Mutating an antibody Fv against a bacterial DUF2188 protein

The target is a bacterial DUF2188 domain-containing protein: MTIKNQHVTPHPSGGWQIKGAGNSRATLKTATQLEAVNRATQIAQNQKSELIIHRKNGQIREKNSYGNDKFPPRG

The starting antibody, with heavy (H:) and light (L:) chains each numbered sequentially, is: VH: QVQLKESGPGLVAPSQSLSITCTVSGFSLTDYSVHWVRQPPGKGLEWLGVITDDGDTMYNSALMSRLSINRDNSKSQVFLKLNSLQTDDTAIYYCARTKSRNNLYFDYWGQGTLVTVSA VL: DIQMTQSPASLSASVGETVTITCRASENVFRKLAWYQHKQGKSPQLLVYNADNLAEGVPSRFSGSGSGTQFSLKINSLQPEDFGSYYCQHGLFLPLTFGGGTKLEIK

Structure prediction before any mutation:
């Protein structure tokens, strides 16, 4: 099973985009980052992946993981 | 020290528009998002909308046809406008801030301002 | 939209008792759950964020717990200043929603 982290980045033509890691094309294009984050959060939840939110300048603003616990408790 | 303070009209007639100003200090509007939340008398808290540090907005879908949020960063002010007032818009109106885009909690709130919509 | 169901709606307790307020989300909000105290005539104050992190200045008799869809706020050794209303709120995505509130009255 492939887990694809979701990136919210500025779109080259304006606005914002949601892309799975390694994809060349956006899953969704939105006018605002808020819209993109709302939708990308649902995608990352469903795929149990990370959400990476970028600033307008491309720098990472935030990361969040929606995966299951990958390090089960010990003793 | 972080502060938010709401200033509103108090009493407004139905069908008119409400304008409330949130004046902030101790932080920049370009670093934090500011939200509006209201509490009708004897009821719970209702989220109204947000303006982000980038200036983007999102509104509660039940109110979005009547609601707008704007700001003036140089004056450290955020503005709420609610059109076509009804008596059930009577509430205490608060502004509050968040830092994150995907872990949203309000670390600071204003005092609130009571707005009564009455004929 | 995520619905937050809070119980009980009201609660009476004596000083020194321990009380627990619960909050249920209609879908998984992970640990993105906050609790606020709201006294009449004052602004809401953050008590807990991320389900179990106490906000600065909050007495250690307050504690939060839970994840996913089930959360609790516990107040140990209830003090007279703890009377007021309490609200949970999910912070997963917009729109934000609050629980219906719990009014805590001290006997």
């Amino acid at each position: 099973m492939t887990i694809k982290n979701q990136h919210v980045t500025p779109h080259p033509s304006g606005g914002w985009q949601i892309k799975g890691a390694g994809n060349s094309r956006a899953t969704l294009k939105t006018a605002t980052q808020l819209e993109a984050v709302n939708r990308a959060t649902q995608i990352a939840q469903n795929q149990k992946s990370e959400l990476i939110i970028h600033r307008k300048n491309g720098q990472i603003r935030e990361k969040n993981s929606y995966g299951n616990d990958k390090f089960p408790p010990r003793g | 020290q972080v502060q938010l303070k709401e200033s509103g009209p108090g009493l407004v007639a139905p069908s008119q528009s409400l304008s409330i100003t949130c004046t902030v200090s101790g932080f920049s509007l370009t670093d934090y998002s500011v939200h509006w939340v209201r509490q009708p008398p004897g009821k719970g808290l209702e989220w109204l909308g947000v303006i982000t540090d980038d200036g983007d907005t999102m509104y509660n879908s039940a109110l979005m046809s009547r609601l707008s949020i704007n700001r003036d960063n140089s004056k450290s002010q955020v503005f709420l406008k609610l059109n076509s007032l009804q008596t059930d818009d009577t509430a205490i109106y608060y502004c509050a801030r968040t830092k994150s885009r995907n872990n949203l909690y309000f670390d600071y709130w204003g005092q609130g301002t009571l707005v009564t919509v009455s004929a | 939209d995520i619905q937050m169901t809070q119980s009980p709606a009201s609660l009476s307790a004596s000083v020194g008792e321990t009380v627990t307020i619960t909050c249920r989300a209609s879908e998984n909000v992970f640990r993105k759950l906050a609790w606020y105290q709201h006294k009449q005539g004052k602004s809401p104050q953050l008590l807990v964020y991320n389900a179990d992190n106490l906000a600065e200045g909050v007495p250690s008799r307050f504690s939060g717990s839970g994840s996913g869809t089930q959360f609790s706020l516990k107040i140990n050794s209830l003090q007279p200043e703890d009377f007021g209303s309490y609200y949970c709120q999910h912070g997963l995505f917009l729109p934000l929603t609050f629980g219906g509130g719990t009014k805590l009255e001290i006997k």

All structures and binding effects here come from computation, not experiment.

Would you expect H:D56->A to improve, impair or maintain binding? It likely maintains it, so the start remains our working design. In CDR-H2, alanine keeps the aspartate's contact with target T32 and adds L34, while nearby H:D54 loses its salt bridge to target R61. The charge at position 56 appears dispensable.

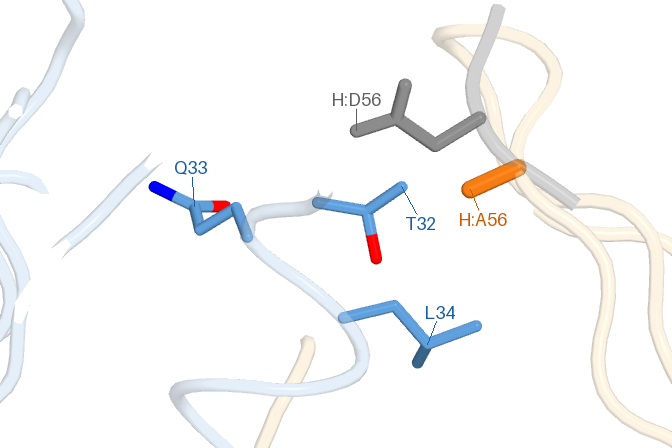
H:D56->A beside target T32, Q33 and L34, with the old side chain gray, the new one orange and target residues blue. These views use one predicted model apiece and draw its polar contacts as dashes; only those that persist from model to model count as bonds in the text.

Does L:F30->N, in CDR-L1, strengthen binding? Yes, predicted binding is far stronger, and this candidate becomes the working design. Phenylalanine lies against target Q45 and Y66, whereas asparagine only grazes them. Meanwhile H:N102 gains a contact with target L51 and a hydrogen bond to Y66. Removing the bulky ring may let the neighboring loop settle more closely.

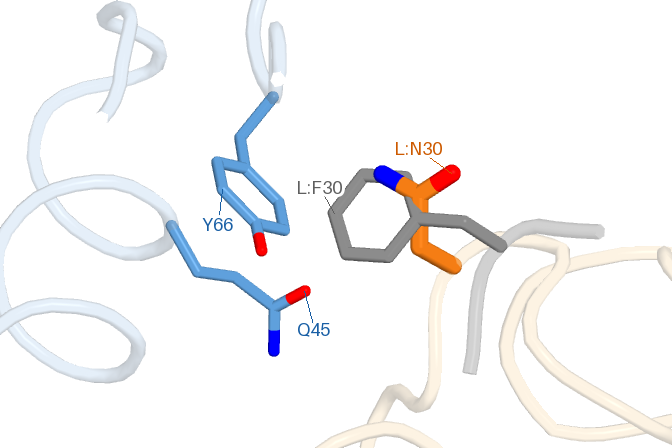
L:F30->N beside target Q45 and Y66.

With H:M58->W in CDR-H2, would the antibody hold on more firmly? No, far less firmly in the prediction, so methionine stays. Tryptophan keeps the contacts with target L34 and E35 and adds N38, but H:D56 leaves target T32 and H:N102 leaves target L51. A large, rigid ring against this helix probably displaces other parts of the antibody.

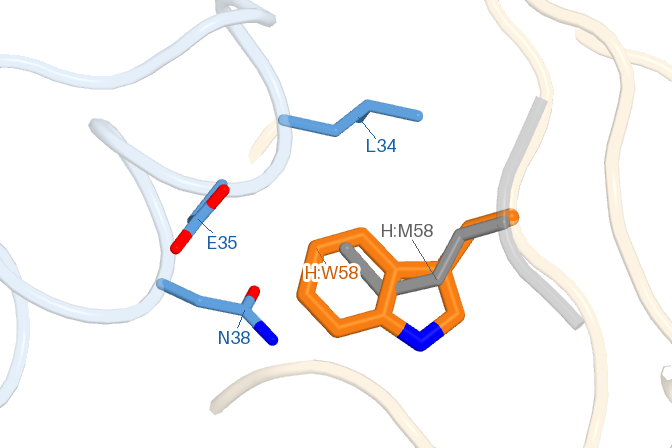
H:M58->W beside target L34, E35 and N38.

Back in CDR-L1, will L:N30->S improve, impair or maintain binding? Binding is predicted to hold steady, and we keep asparagine. Serine rests against target Y66, which asparagine only brushes, while H:N102 loses target L51. Two small polar residues perform alike, supporting the idea that phenylalanine is too bulky here.

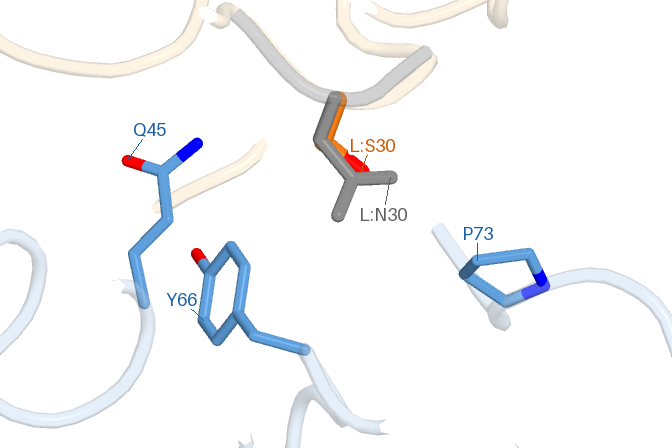
L:N30->S beside target Q45, Y66 and P73.

Does H:D54->S, in CDR-H2, strengthen binding? No, predicted binding weakens, and the candidate is set aside. Aspartate forms a salt bridge with target R61, while serine finds no lasting partner. H:N102 also loses target L51. The likely cost is giving up an interaction with nothing in return.

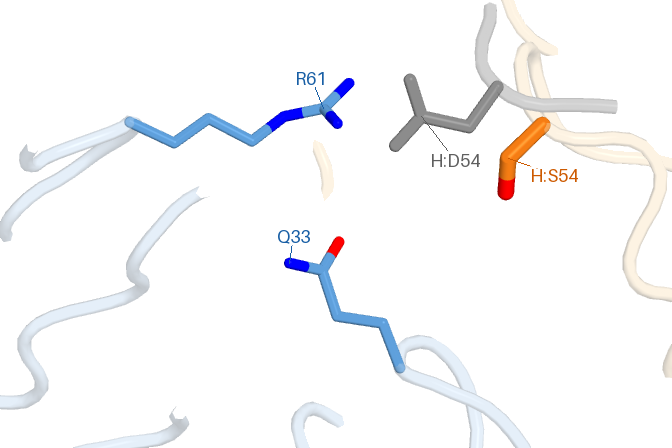
H:D54->S beside target Q33 and R61.

Would H:R101->L, in CDR-H3, give a firmer hold? Yes, the modelled hold is firmer, and the mutation joins the working design. Arginine hydrogen-bonds to target Q33 but puts its positive charge close to target R61. Leucine nestles against target Q33, V37, I53 and R61, keeping the backbone hydrogen bond to E62. Relief of repulsion and better hydrophobic packing probably both help. H:D56 also gains contacts with target Q33 and L34, and the H:K99 backbone bonds to target R61.

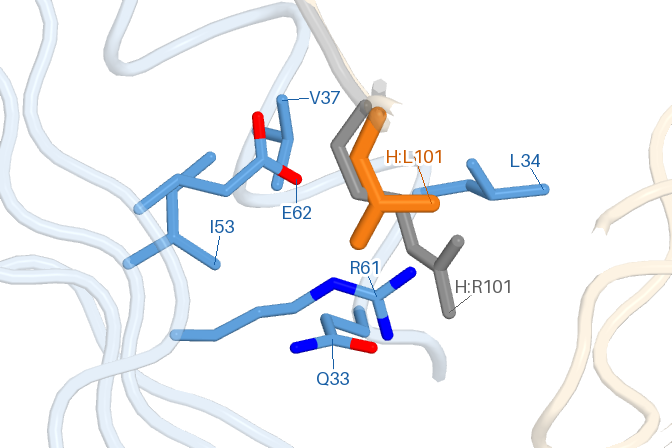
H:R101->L among target Q33, V37, I53, R61 and E62.

Next door, does H:S100->I improve, impair or maintain binding? It likely impairs it, so serine stays. The serine hydrogen-bonds to target E62, which isoleucine can only lean on. Hydrogen bonds from H:K99 to target R61, and from H:N102 and L:K32 to target Y66, also disappear, although the H:N102 backbone gains one to E62. That acidic side chain seems to prefer a polar partner.

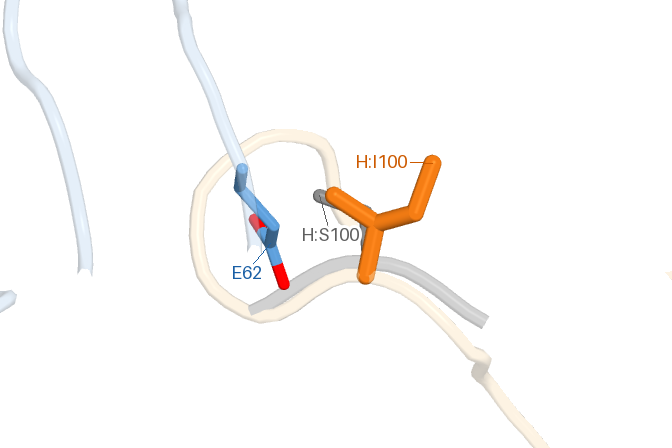
H:S100->I beside target E62.

Does H:N102->L, in the same loop, strengthen binding? Yes, binding is predicted to strengthen, and we carry leucine forward. Asparagine touches target L51, I53 and N64 and hydrogen-bonds to N64 and Y66. Leucine gives up those bonds but keeps the packing and extends it to target E62 and K63. Several contacts shift elsewhere, but covering the hydrophobic strand residues L51 and I53 with a nonpolar side chain plausibly outweighs the lost bonds.

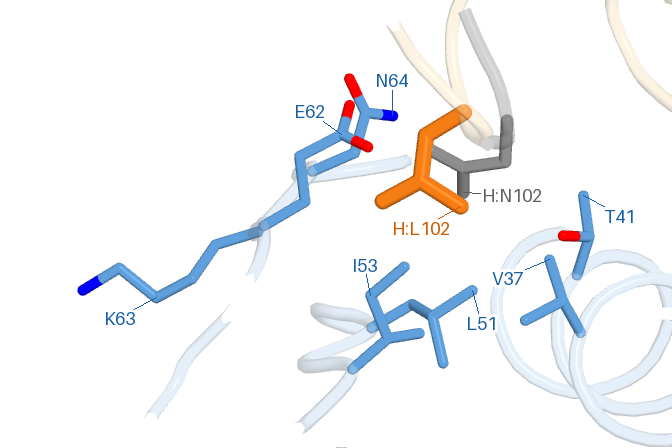
H:N102->L among target L51, I53, E62, K63 and N64.

If CDR-H2 carried H:T52->D, would the antibody grip more firmly? No, the computed grip is about the same, and threonine stays. Both residues touch target L34. H:D54 loses its salt bridge and H:D56 loses target Q33 and L34, while L:L94 gains packing against target N38. The contacts do not explain why these losses cost so little.

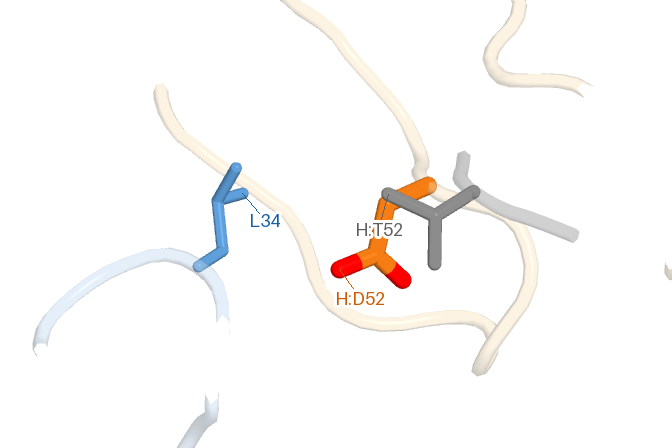
H:T52->D beside target L34.

What is your estimate for H:L101->T: better, worse or unchanged binding? Likely worse, so leucine remains. Threonine keeps the backbone hydrogen bond to target E62 and adds another to that residue, but loses leucine's packing against target I53 and R61. H:D56 also loses its bond to the target Q33 backbone. As the comparison with arginine suggests, this site seems to reward nonpolar packing over an extra hydrogen bond.

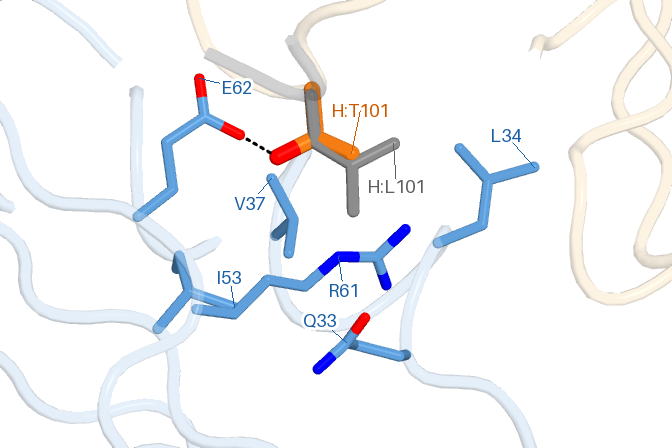
H:L101->T among target V37, I53, R61 and E62.

Does H:D56->S strengthen binding? No, predicted binding stays about the same, and the working design stands. Serine keeps the contact with target L34 and trades the bond to the Q33 backbone for contact with T32, while the H:D54 salt bridge drops away. Like alanine earlier, it suggests that position 56 accepts various small residues.

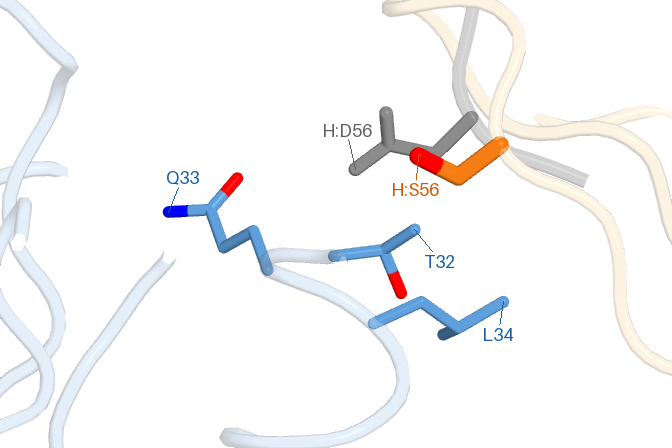
H:D56->S beside target T32, Q33 and L34.

Would L:R31->K, in CDR-L1, make the hold firmer? No, it is expected to be about as firm as before, and arginine stays. The positive charge is conserved, and neither side chain engages the target consistently.

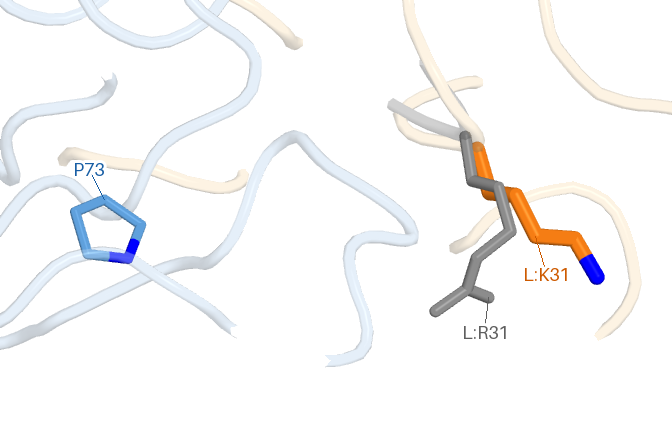
L:R31->K with target P73.

Will H:D54->L improve, impair or maintain binding? It likely improves it, and this candidate becomes the working design. Leucine abandons the salt bridge to target R61 and lies against Q33 instead, while L:L94 gains packing against target N38. Recall that serine, in an earlier working design, loses the same bridge and fares worse. The difference may be that leucine supplies a replacement contact, and a salt bridge can be worth little once its charges have paid to shed water.

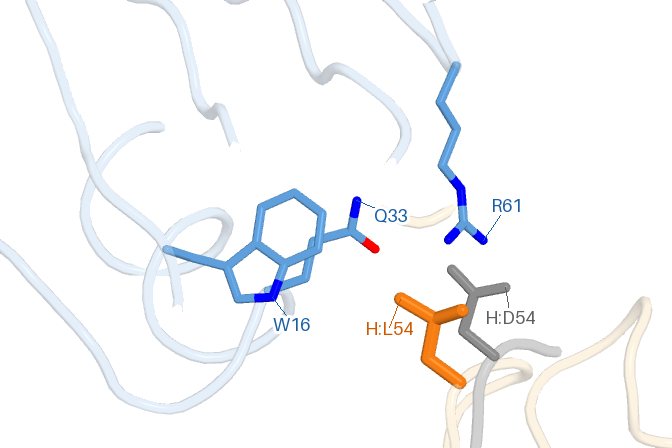
H:D54->L beside target W16, Q33 and R61.

Does L:L94->Y, in CDR-L3, strengthen binding? No, modelled binding is about the same, so leucine stays. Both residues touch target L34 and N38 and hydrogen-bond to N38 through their backbone, which needs no particular side chain. A new contact between L:L92 and target Q45 brings no evident benefit.

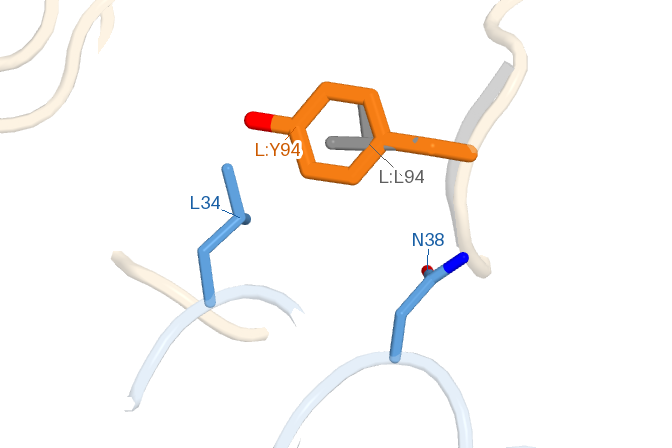
L:L94->Y beside target L34 and N38.

Given H:T57->M in CDR-H2, would the antibody hold on more firmly? No, the prediction is about as firm as before, and threonine stays. Either residue only skims target L34, so the longer side chain apparently has little to work with.

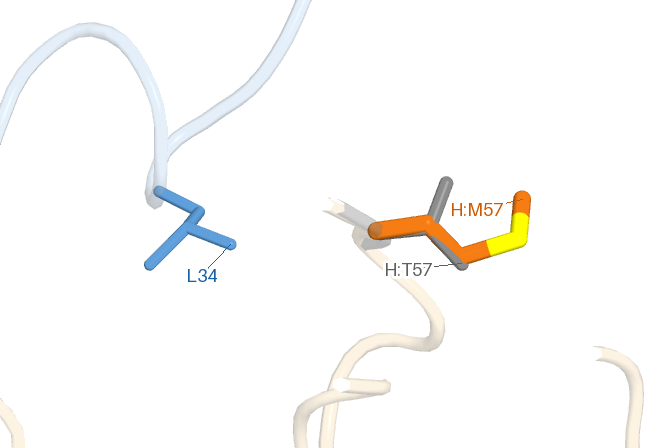
H:T57->M beside target L34.

The best design overall combines L:F30->N, H:R101->L, H:N102->L and H:D54->L. It is predicted to bind far better than the start, and its interface is modelled with confidence.

Its sequence is: VH: QVQLKESGPGLVAPSQSLSITCTVSGFSLTDYSVHWVRQPPGKGLEWLGVITDLGDTMYNSALMSRLSINRDNSKSQVFLKLNSLQTDDTAIYYCARTKSLLNLYFDYWGQGTLVTVSA VL: DIQMTQSPASLSASVGETVTITCRASENVNRKLAWYQHKQGKSPQLLVYNADNLAEGVPSRFSGSGSGTQFSLKINSLQPEDFGSYYCQHGLFLPLTFGGGTKLEIK

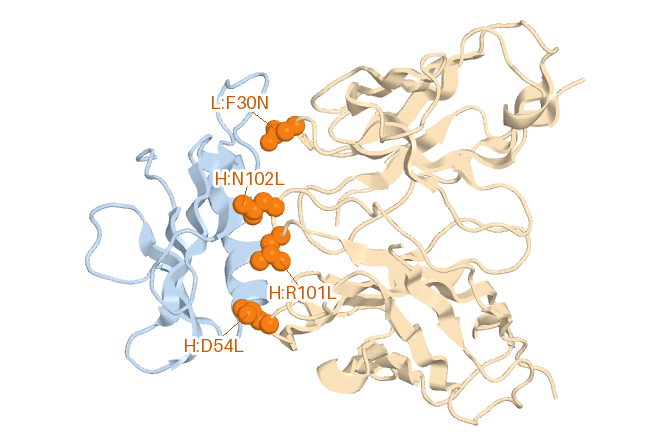
The final complex, with the target pale blue, the antibody pale orange and side chains that differ from the start as orange spheres.

So what does this target want from a binder? The predictions favor leucines at H:101 and H:102, covering the hydrophobic surface of target V37, L51 and I53 while their backbones bond to E62. Beside them, they favor a hydrogen-bonding serine at H:100. In CDR-H2, H:D53 keeps a salt bridge to target R61, leucine at H:54 meets Q33, and flexible methionine at H:58 fits against L34 and N38. On the light chain, L:L92, L:F93 and L:L94 line the target helix, and a small polar residue is favored at L:30, near target Q45 and Y66.

The predictions argue against large rings at L:30 or H:58, arginine or threonine at H:101, isoleucine at H:100 and serine at H:54. The mutations tried at H:52, H:56, H:57, L:31 and L:94 make little computed difference.